User: The target is a bacterial DUF5659 domain-containing protein.

Target sequence: MIKKELREDDYFISQELSLVAALIAWDFPLIDIDKTNPKKMSFIFYNSSKLQKAIQSYWNESVKVSPKKYFYALKDVKSRIYGC

Starting minibinder: SLSRAEIAERILDRAEPRLREELGDIDDDVEVTVALLGFFFDPAGILRARLEVRIDGERRDLELTFTEAELQ

This is the structural model for those sequences.
């Protein structure tokens, strides 16, 4: 009657702080933080084609980010880890 | 302790009674498909899961939450 399937493609989840800070600095909304492993917290974003292109551009070093926005985004990310 | 695959299985197993609460009665001859789109634990430790539910081909997205007790 009810068919069930796994797709698991709605969220992008990353533990890499430098990438997470870049996504935040580019105004991708952080949905939440999974703190179940306090040594390696996971940062949750909605997955989208726009986000995937930004991730690819980050690794290709083909985009720019405001140095000030990146600094505060990284500071914010670190504050959420240690302020828990 | 549970793997991500084990958690996903428990979410899907527990989805049917929750769907009846969220959607109401569904005719027996209507085809229903449930896809787990993703999940994570929020800072309070509550699991948040997004599901795609197709009822006779029409898509509806739902968010369900589960405590650790509800997943055991």
């Amino acid at each position: 009657m009810i068919k069930k399937e796994l797709r698991e493609d709605d969220y992008f989840i990353s533990q890499e702080l430098s990438l997470v800070a870049a996504l935040i600095a580019w105004d991708f909304p952080l949905i939440d933080i999974d703190k179940t492993n306090p040594k390696k917290m996971s940062f949750i974003f909605y997955n989208s084609s726009k986000l995937q292109k930004a991730i690819q551009s980050y690794w290709n070093e083909s985009v720019k980010v405001s140095p000030k926005k990146y600094f505060y985004a990284l500071k914010d990310v670190k504050s959420r880890i240690y302020g828990c | 302790s549970l793997s991500r695959a084990e958690i996903a299985e428990r979410i899907l197993d527990r989805a049917e009674p929750r769907l009846r609460e969220e959607l109401g009665d569904i005719d027996d001859d209507v085809e229903v498909t449930v896809a787990l789109l993703g999940f994570f634990f929020d800072p309070a430790g509550i699991l948040r899961a997004r599901l795609e539910v197709r009822i006779d081909g029409e898509r509806r997205d739902l968010e369900l939450t589960f405590t650790e007790a509800e997943l055991q």

Model: All structures and binding outcomes here are computed predictions, not measurements.

User: Should T33V with V34I be considered a gain-of-binding variant?

Model: Yes, it gains predicted binding and becomes the working design. The start has no reliable pose. Now the binder's strand residue Val33 packs against target Glu5, while its loop residue Ile34 packs against target Ile2 and forms backbone hydrogen bonds with Lys3 and Glu5. Both branched side chains favor extended backbones, which may help this pairing.

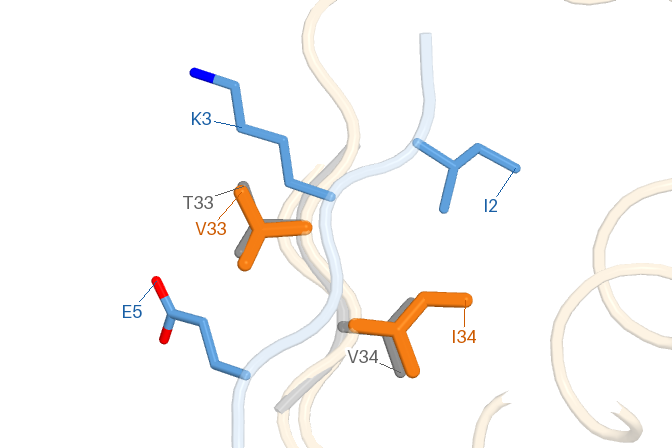
V34I and T33V near target Ile2, Lys3 and Glu5, with old side chains gray, new ones orange and target residues blue. Here and below, any dashes link polar atoms that lie close in one sampled model; the description keeps to bonds found in a majority of the models.

User: Is L12I with E16Y harmful or helpful to the complex?

Model: Very harmful in the prediction, leaving no dependable pose. In the working design's first helix, Leu12 packs against target Lys4 and Leu6, and Glu16 touches target Ile2 and salt-bridges Lys4. Tyrosine cannot supply that charge.

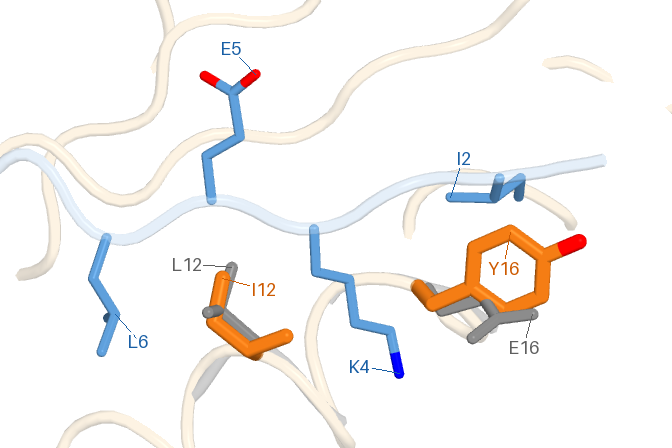
L12I and E16Y overlaid on the earlier pose, near target Ile2, Lys4 and Leu6.

User: Does V30A with L36M reduce affinity?

Model: Yes, predicted affinity drops sharply and placement becomes uncertain. Binder Val30 only grazes target Met1, but loop residue Leu36 packs against target Leu6 and bonds backbone to backbone with Glu5, Arg7 and Glu8. Flexible methionine may support that arrangement less well.

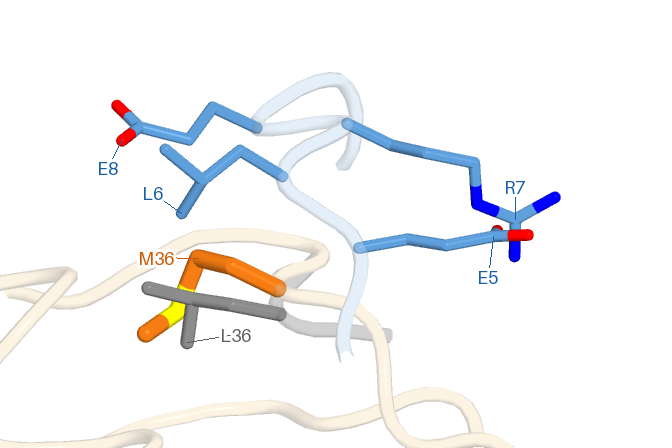
L36M overlaid on the earlier pose, beside target Glu5 through Glu8.

User: Gain, loss or no change from L12R with L36Y?

Model: A large predicted loss, with no settled pose. Both binder leucines pack against target Leu6, which plausibly suits neither charged arginine nor bulky tyrosine. Arginine could also repel target Lys4.

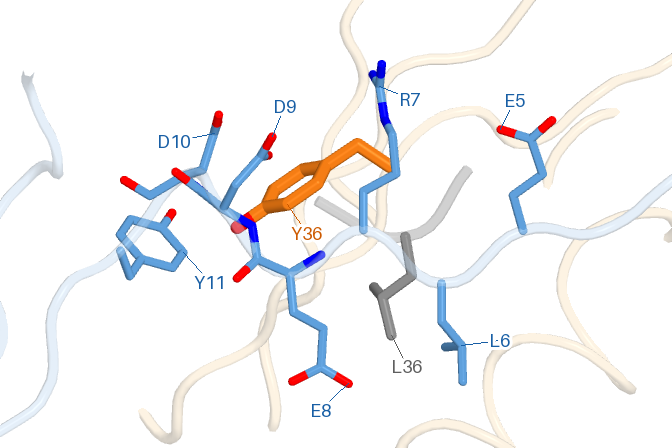
L36Y overlaid on the earlier pose, beside target Glu5 through Tyr11.

User: Imagine the working design with E16A and R50L. How would its affinity compare?

Model: Much lower, the model predicts, and docking is unresolved. The swaps remove two salt bridges, binder Glu16 to target Lys4 and binder Arg50 to target Asp10. Arg50, on the third strand, also packs against target Tyr11. Either loss could matter.

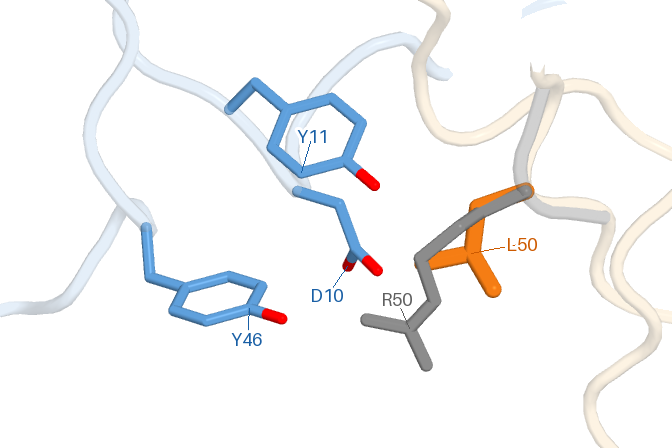
R50L overlaid on the earlier pose, near target Asp10 and Tyr11.

User: Does A8E with E52D outperform the working design?

Model: No, it is predicted to underperform badly, without a reliable pose. The binder's helical Ala8 brushes target Leu6 and Glu8, so glutamate there risks repulsion. Its strand residue Glu52 salt-bridges target Arg7, which shorter aspartate may struggle to reach.

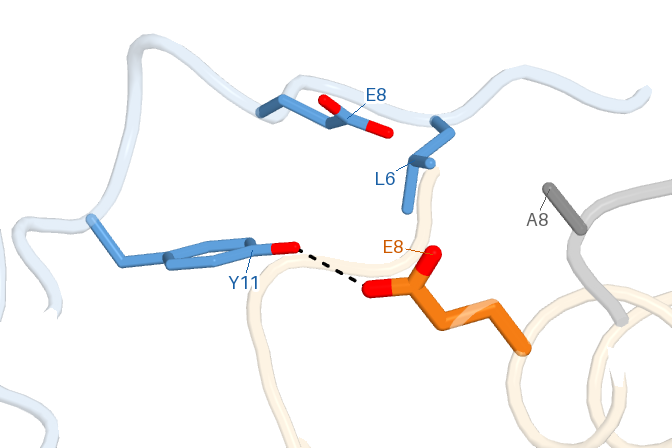
A8E near target Leu6, Glu8 and Tyr11.

User: Should R4M with L37Q count as gaining binding?

Model: No, computed binding falls steeply and the pose becomes doubtful. Methionine cannot keep the salt bridge from binder Arg4 to target Glu8. The binder's loop residue Leu37 packs against target Asp10 and makes backbone bonds with Asp9 and Asp10, so glutamine may also contribute.

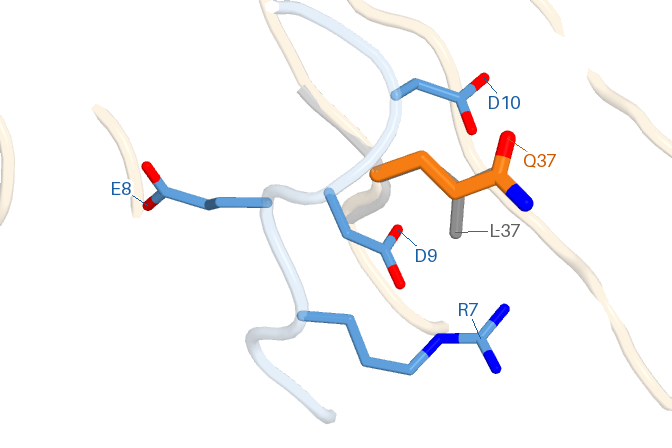
L37Q overlaid on the earlier pose, beside target Arg7 through Asp10.

User: Is L12V with A35S harmful or helpful?

Model: Harmful to predicted binding, with no clear pose. Valine is shorter and less helix-friendly than binder Leu12, possibly weakening the packing against target Lys4 and Leu6. Binder Ala35 only skims target Glu5 and Arg7.

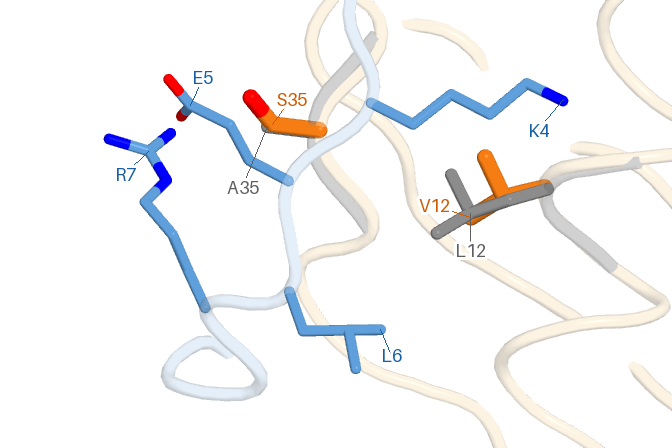
L12V and A35S overlaid on the earlier pose, beside target Lys4 through Arg7.

User: Does T65P reduce affinity?

Model: Yes, greatly in the model, which cannot place it reliably. Binder Thr65 has no lasting target contact, so contacts do not explain this. Proline lacks a backbone NH and may disrupt the fourth strand.

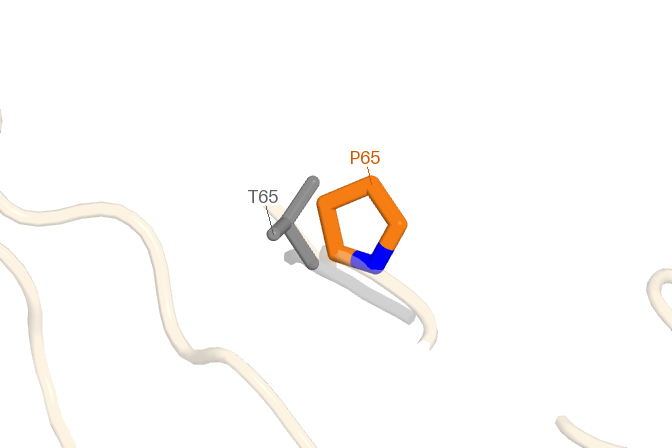
T65P overlaid on the earlier pose, with no target residue close enough to draw.

User: Gain, loss or no change from A8Q with F41L?

Model: A heavy computed loss, with uncertain docking. The binder's strand residue Phe41 packs against target Asp34 and Thr36, and its backbone hydrogen-bonds to Asp34. Leucine offers less surface, while glutamine, like glutamate earlier, may crowd binder position 8.

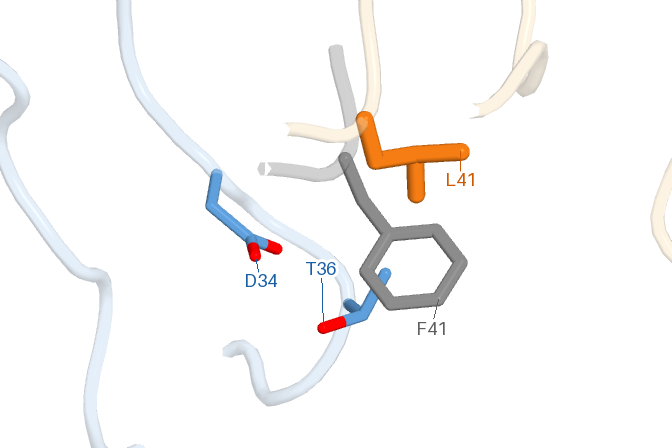
F41L overlaid on the earlier pose, near target Asp34 and Thr36.

User: With only L37N changed, how would affinity compare?

Model: It is predicted to be higher, so this becomes the working design. Binder Asn37 keeps the backbone bond with target Asp10 but loses leucine's packing there and the bond with Asp9. Binder Ala35 now packs against target Arg7, while binder Phe41 loses its bond to target Asp34. These contacts do not clearly explain the gain, though a small polar residue may suit this acidic loop.

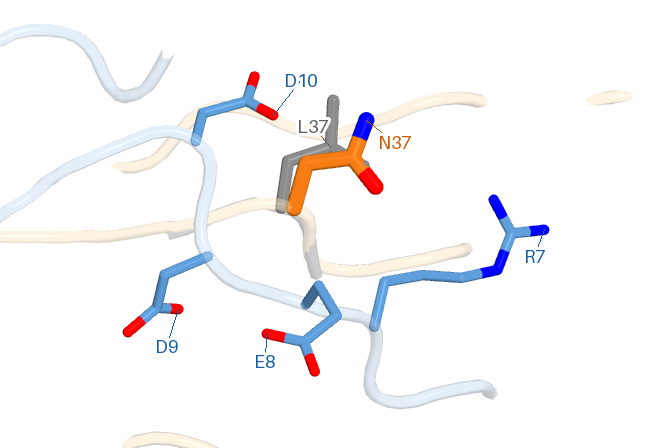
L37N beside target Arg7 through Asp10.

User: Does E9Y with E68R outperform the working design?

Model: No, it falls far behind in modelled binding and lacks a firm pose. Neither binder glutamate, one helical and one in a loop, consistently touches the target, so the contacts offer no explanation.

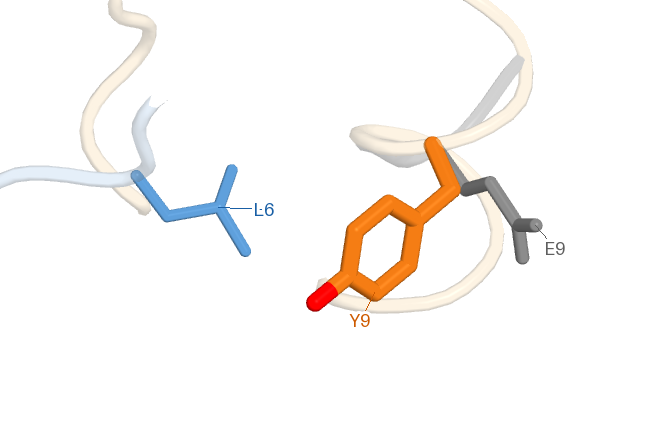
E9Y overlaid on the earlier pose, near target Leu6.

User: Should E16L with I34F be considered a gain?

Model: No, predicted binding is far weaker and placement unreliable. Binder Glu16 again gives up its salt bridge to target Lys4. Phenylalanine may also fit poorly where binder Ile34 packs against target Ile2 and pairs with the backbone of Lys3 and Glu5.

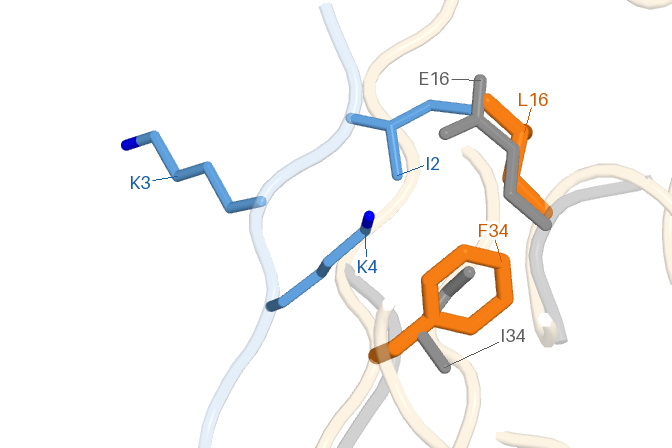
I34F and E16L overlaid on the earlier pose, near target Ile2, Lys3 and Lys4.

User: Is E9Y with F40Y harmful or helpful?

Model: Strongly harmful by prediction, with no trustworthy pose. The binder's strand residue Phe40 rests against target Tyr11, Ile31, Asp32 and Ile44. This largely hydrophobic patch may reject a hydroxyl, but E9Y also appears in another losing pair and could be responsible.

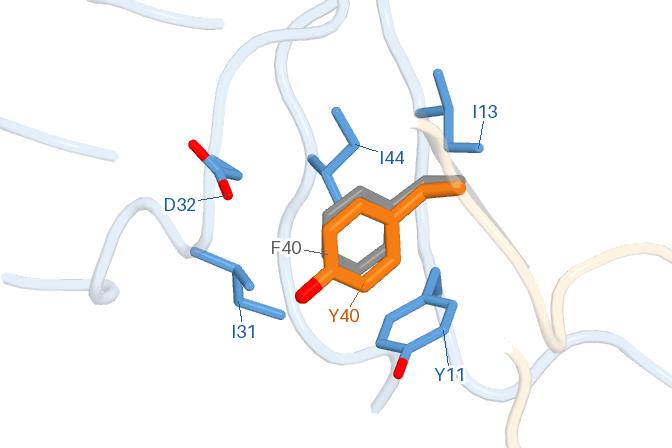
F40Y overlaid on the earlier pose, near target Tyr11, Ile31, Asp32 and Ile44.

User: Does D27S with P43S reduce affinity?

Model: No, it raises predicted affinity and becomes the working design. Binder loop position 27 has no stable target contact either way. Binder Pro43 packs against target Asp32 and Lys35, whereas Ser43 hydrogen-bonds to Asp32 through side chain and backbone and pairs with the backbone of Ile33. Serine's hydroxyl and NH plausibly help, though neither swap is tested alone.

The pose also shifts. Binder Asn37 gains packing and a hydrogen bond with target Asp9, plus a backbone bond with Tyr11. Binder Asp13, Glu16 and Val32 lose contacts with target Lys4, Ile2 and Lys3, respectively.

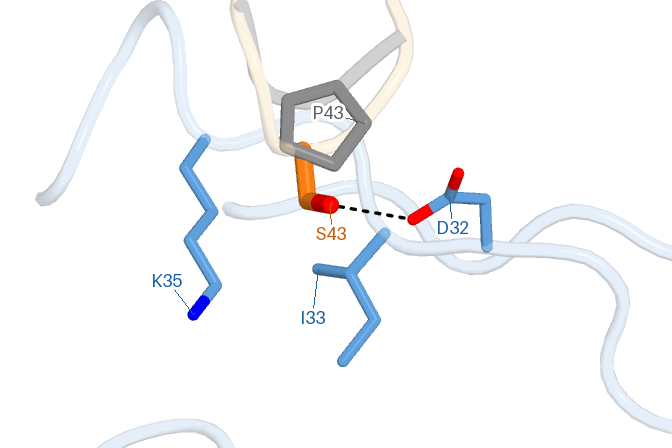
P43S near target Asp32, Ile33 and Lys35.

User: Gain, loss or no change from L36Q with G38F?

Model: A large predicted loss, with docking unresolved. In this binder loop, Leu36 now only brushes target Asp9, and Gly38 grazes target Asp10 and Tyr11. Such light contacts explain little, but phenylalanine could crowd the loop or restrict a bend that glycine allows.

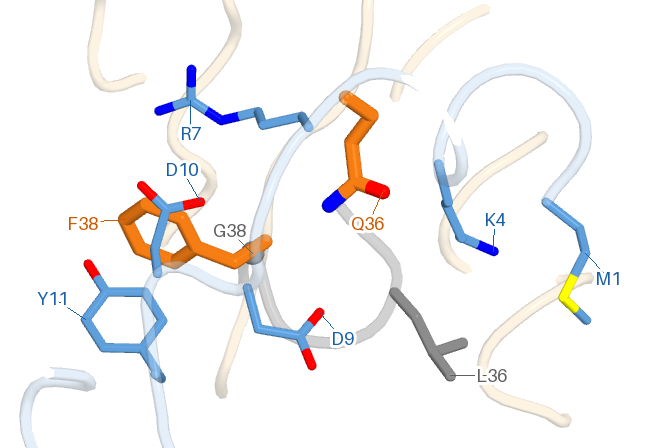
G38F and L36Q overlaid on the earlier pose, near target Asp9, Asp10 and Tyr11.

User: Imagine E9Y and F40Y on this working design. How would affinity compare?

Model: Again far lower by prediction, without a reliable pose. Binder Glu9 still lacks a lasting contact, and binder Phe40 packs against target Tyr11, Ile31 and Ile44. Burying a hydroxyl remains a plausible cost, but the swaps are not separated.

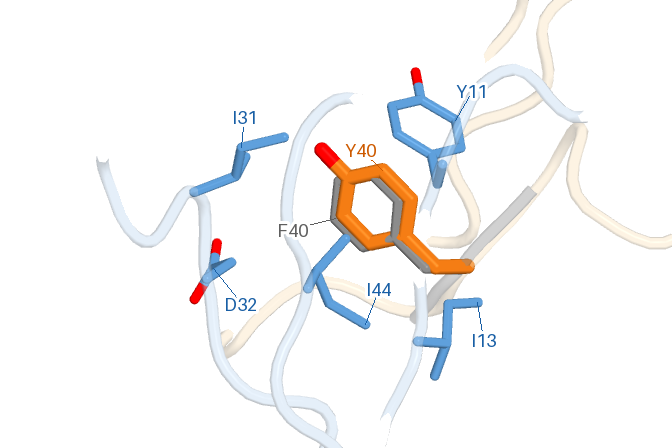
F40Y overlaid on the earlier pose, near target Tyr11, Ile31 and Ile44.

User: Which design is best overall?

Model: The one carrying T33V, V34I, L37N, D27S and P43S. Its predicted binding is far better than the start's, and its interface is confidently modelled.

Final sequence: SLSRAEIAERILDRAEPRLREELGDISDDVEVVIALNGFFFDSAGILRARLEVRIDGERRDLELTFTEAELQ

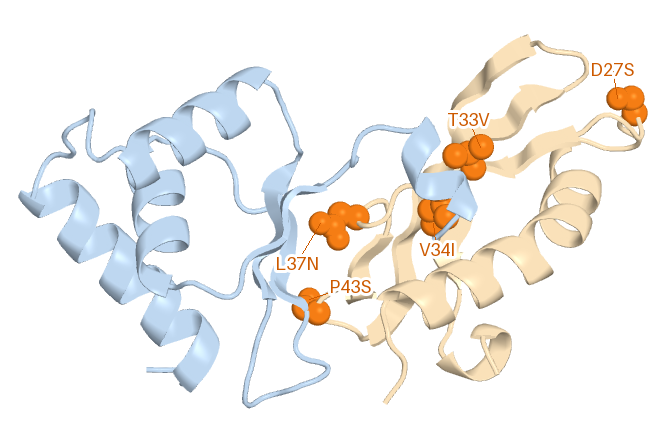
The final complex, with the target pale blue, the binder pale orange and side chains changed from the start as orange spheres.

User: What does this target want from a binder?

Model: The predictions favor small polar loop residues at two hydrogen-bonding sites: binder Asn37 along target Asp9, Asp10 and Tyr11, and binder Ser43 at target Asp32 and Ile33. Between them, nonpolar rings provide packing, with binder Phe40 on target Tyr11, Ile31 and Ile44, and binder Phe41 on target Thr36.

Target Arg7 takes packing from binder Val33 and Ala35 and salt bridges from acidic binder Glu52 and Asp61. Basic binder Arg50 pairs with target Asp10 and packs against Tyr11. Like charges remain close, binder Asp42 to target Asp32 and binder Arg50 to target Arg7, so not every contact is ideal.

The predictions disfavor proline at binder strand position 65. With less certainty, because the swaps come in pairs, they also argue against removing or shortening salt-bridging side chains, replacing binder Leu12 or Leu36, enlarging its Ala8, Ile34 or Gly38, and adding a hydroxyl to its Phe40.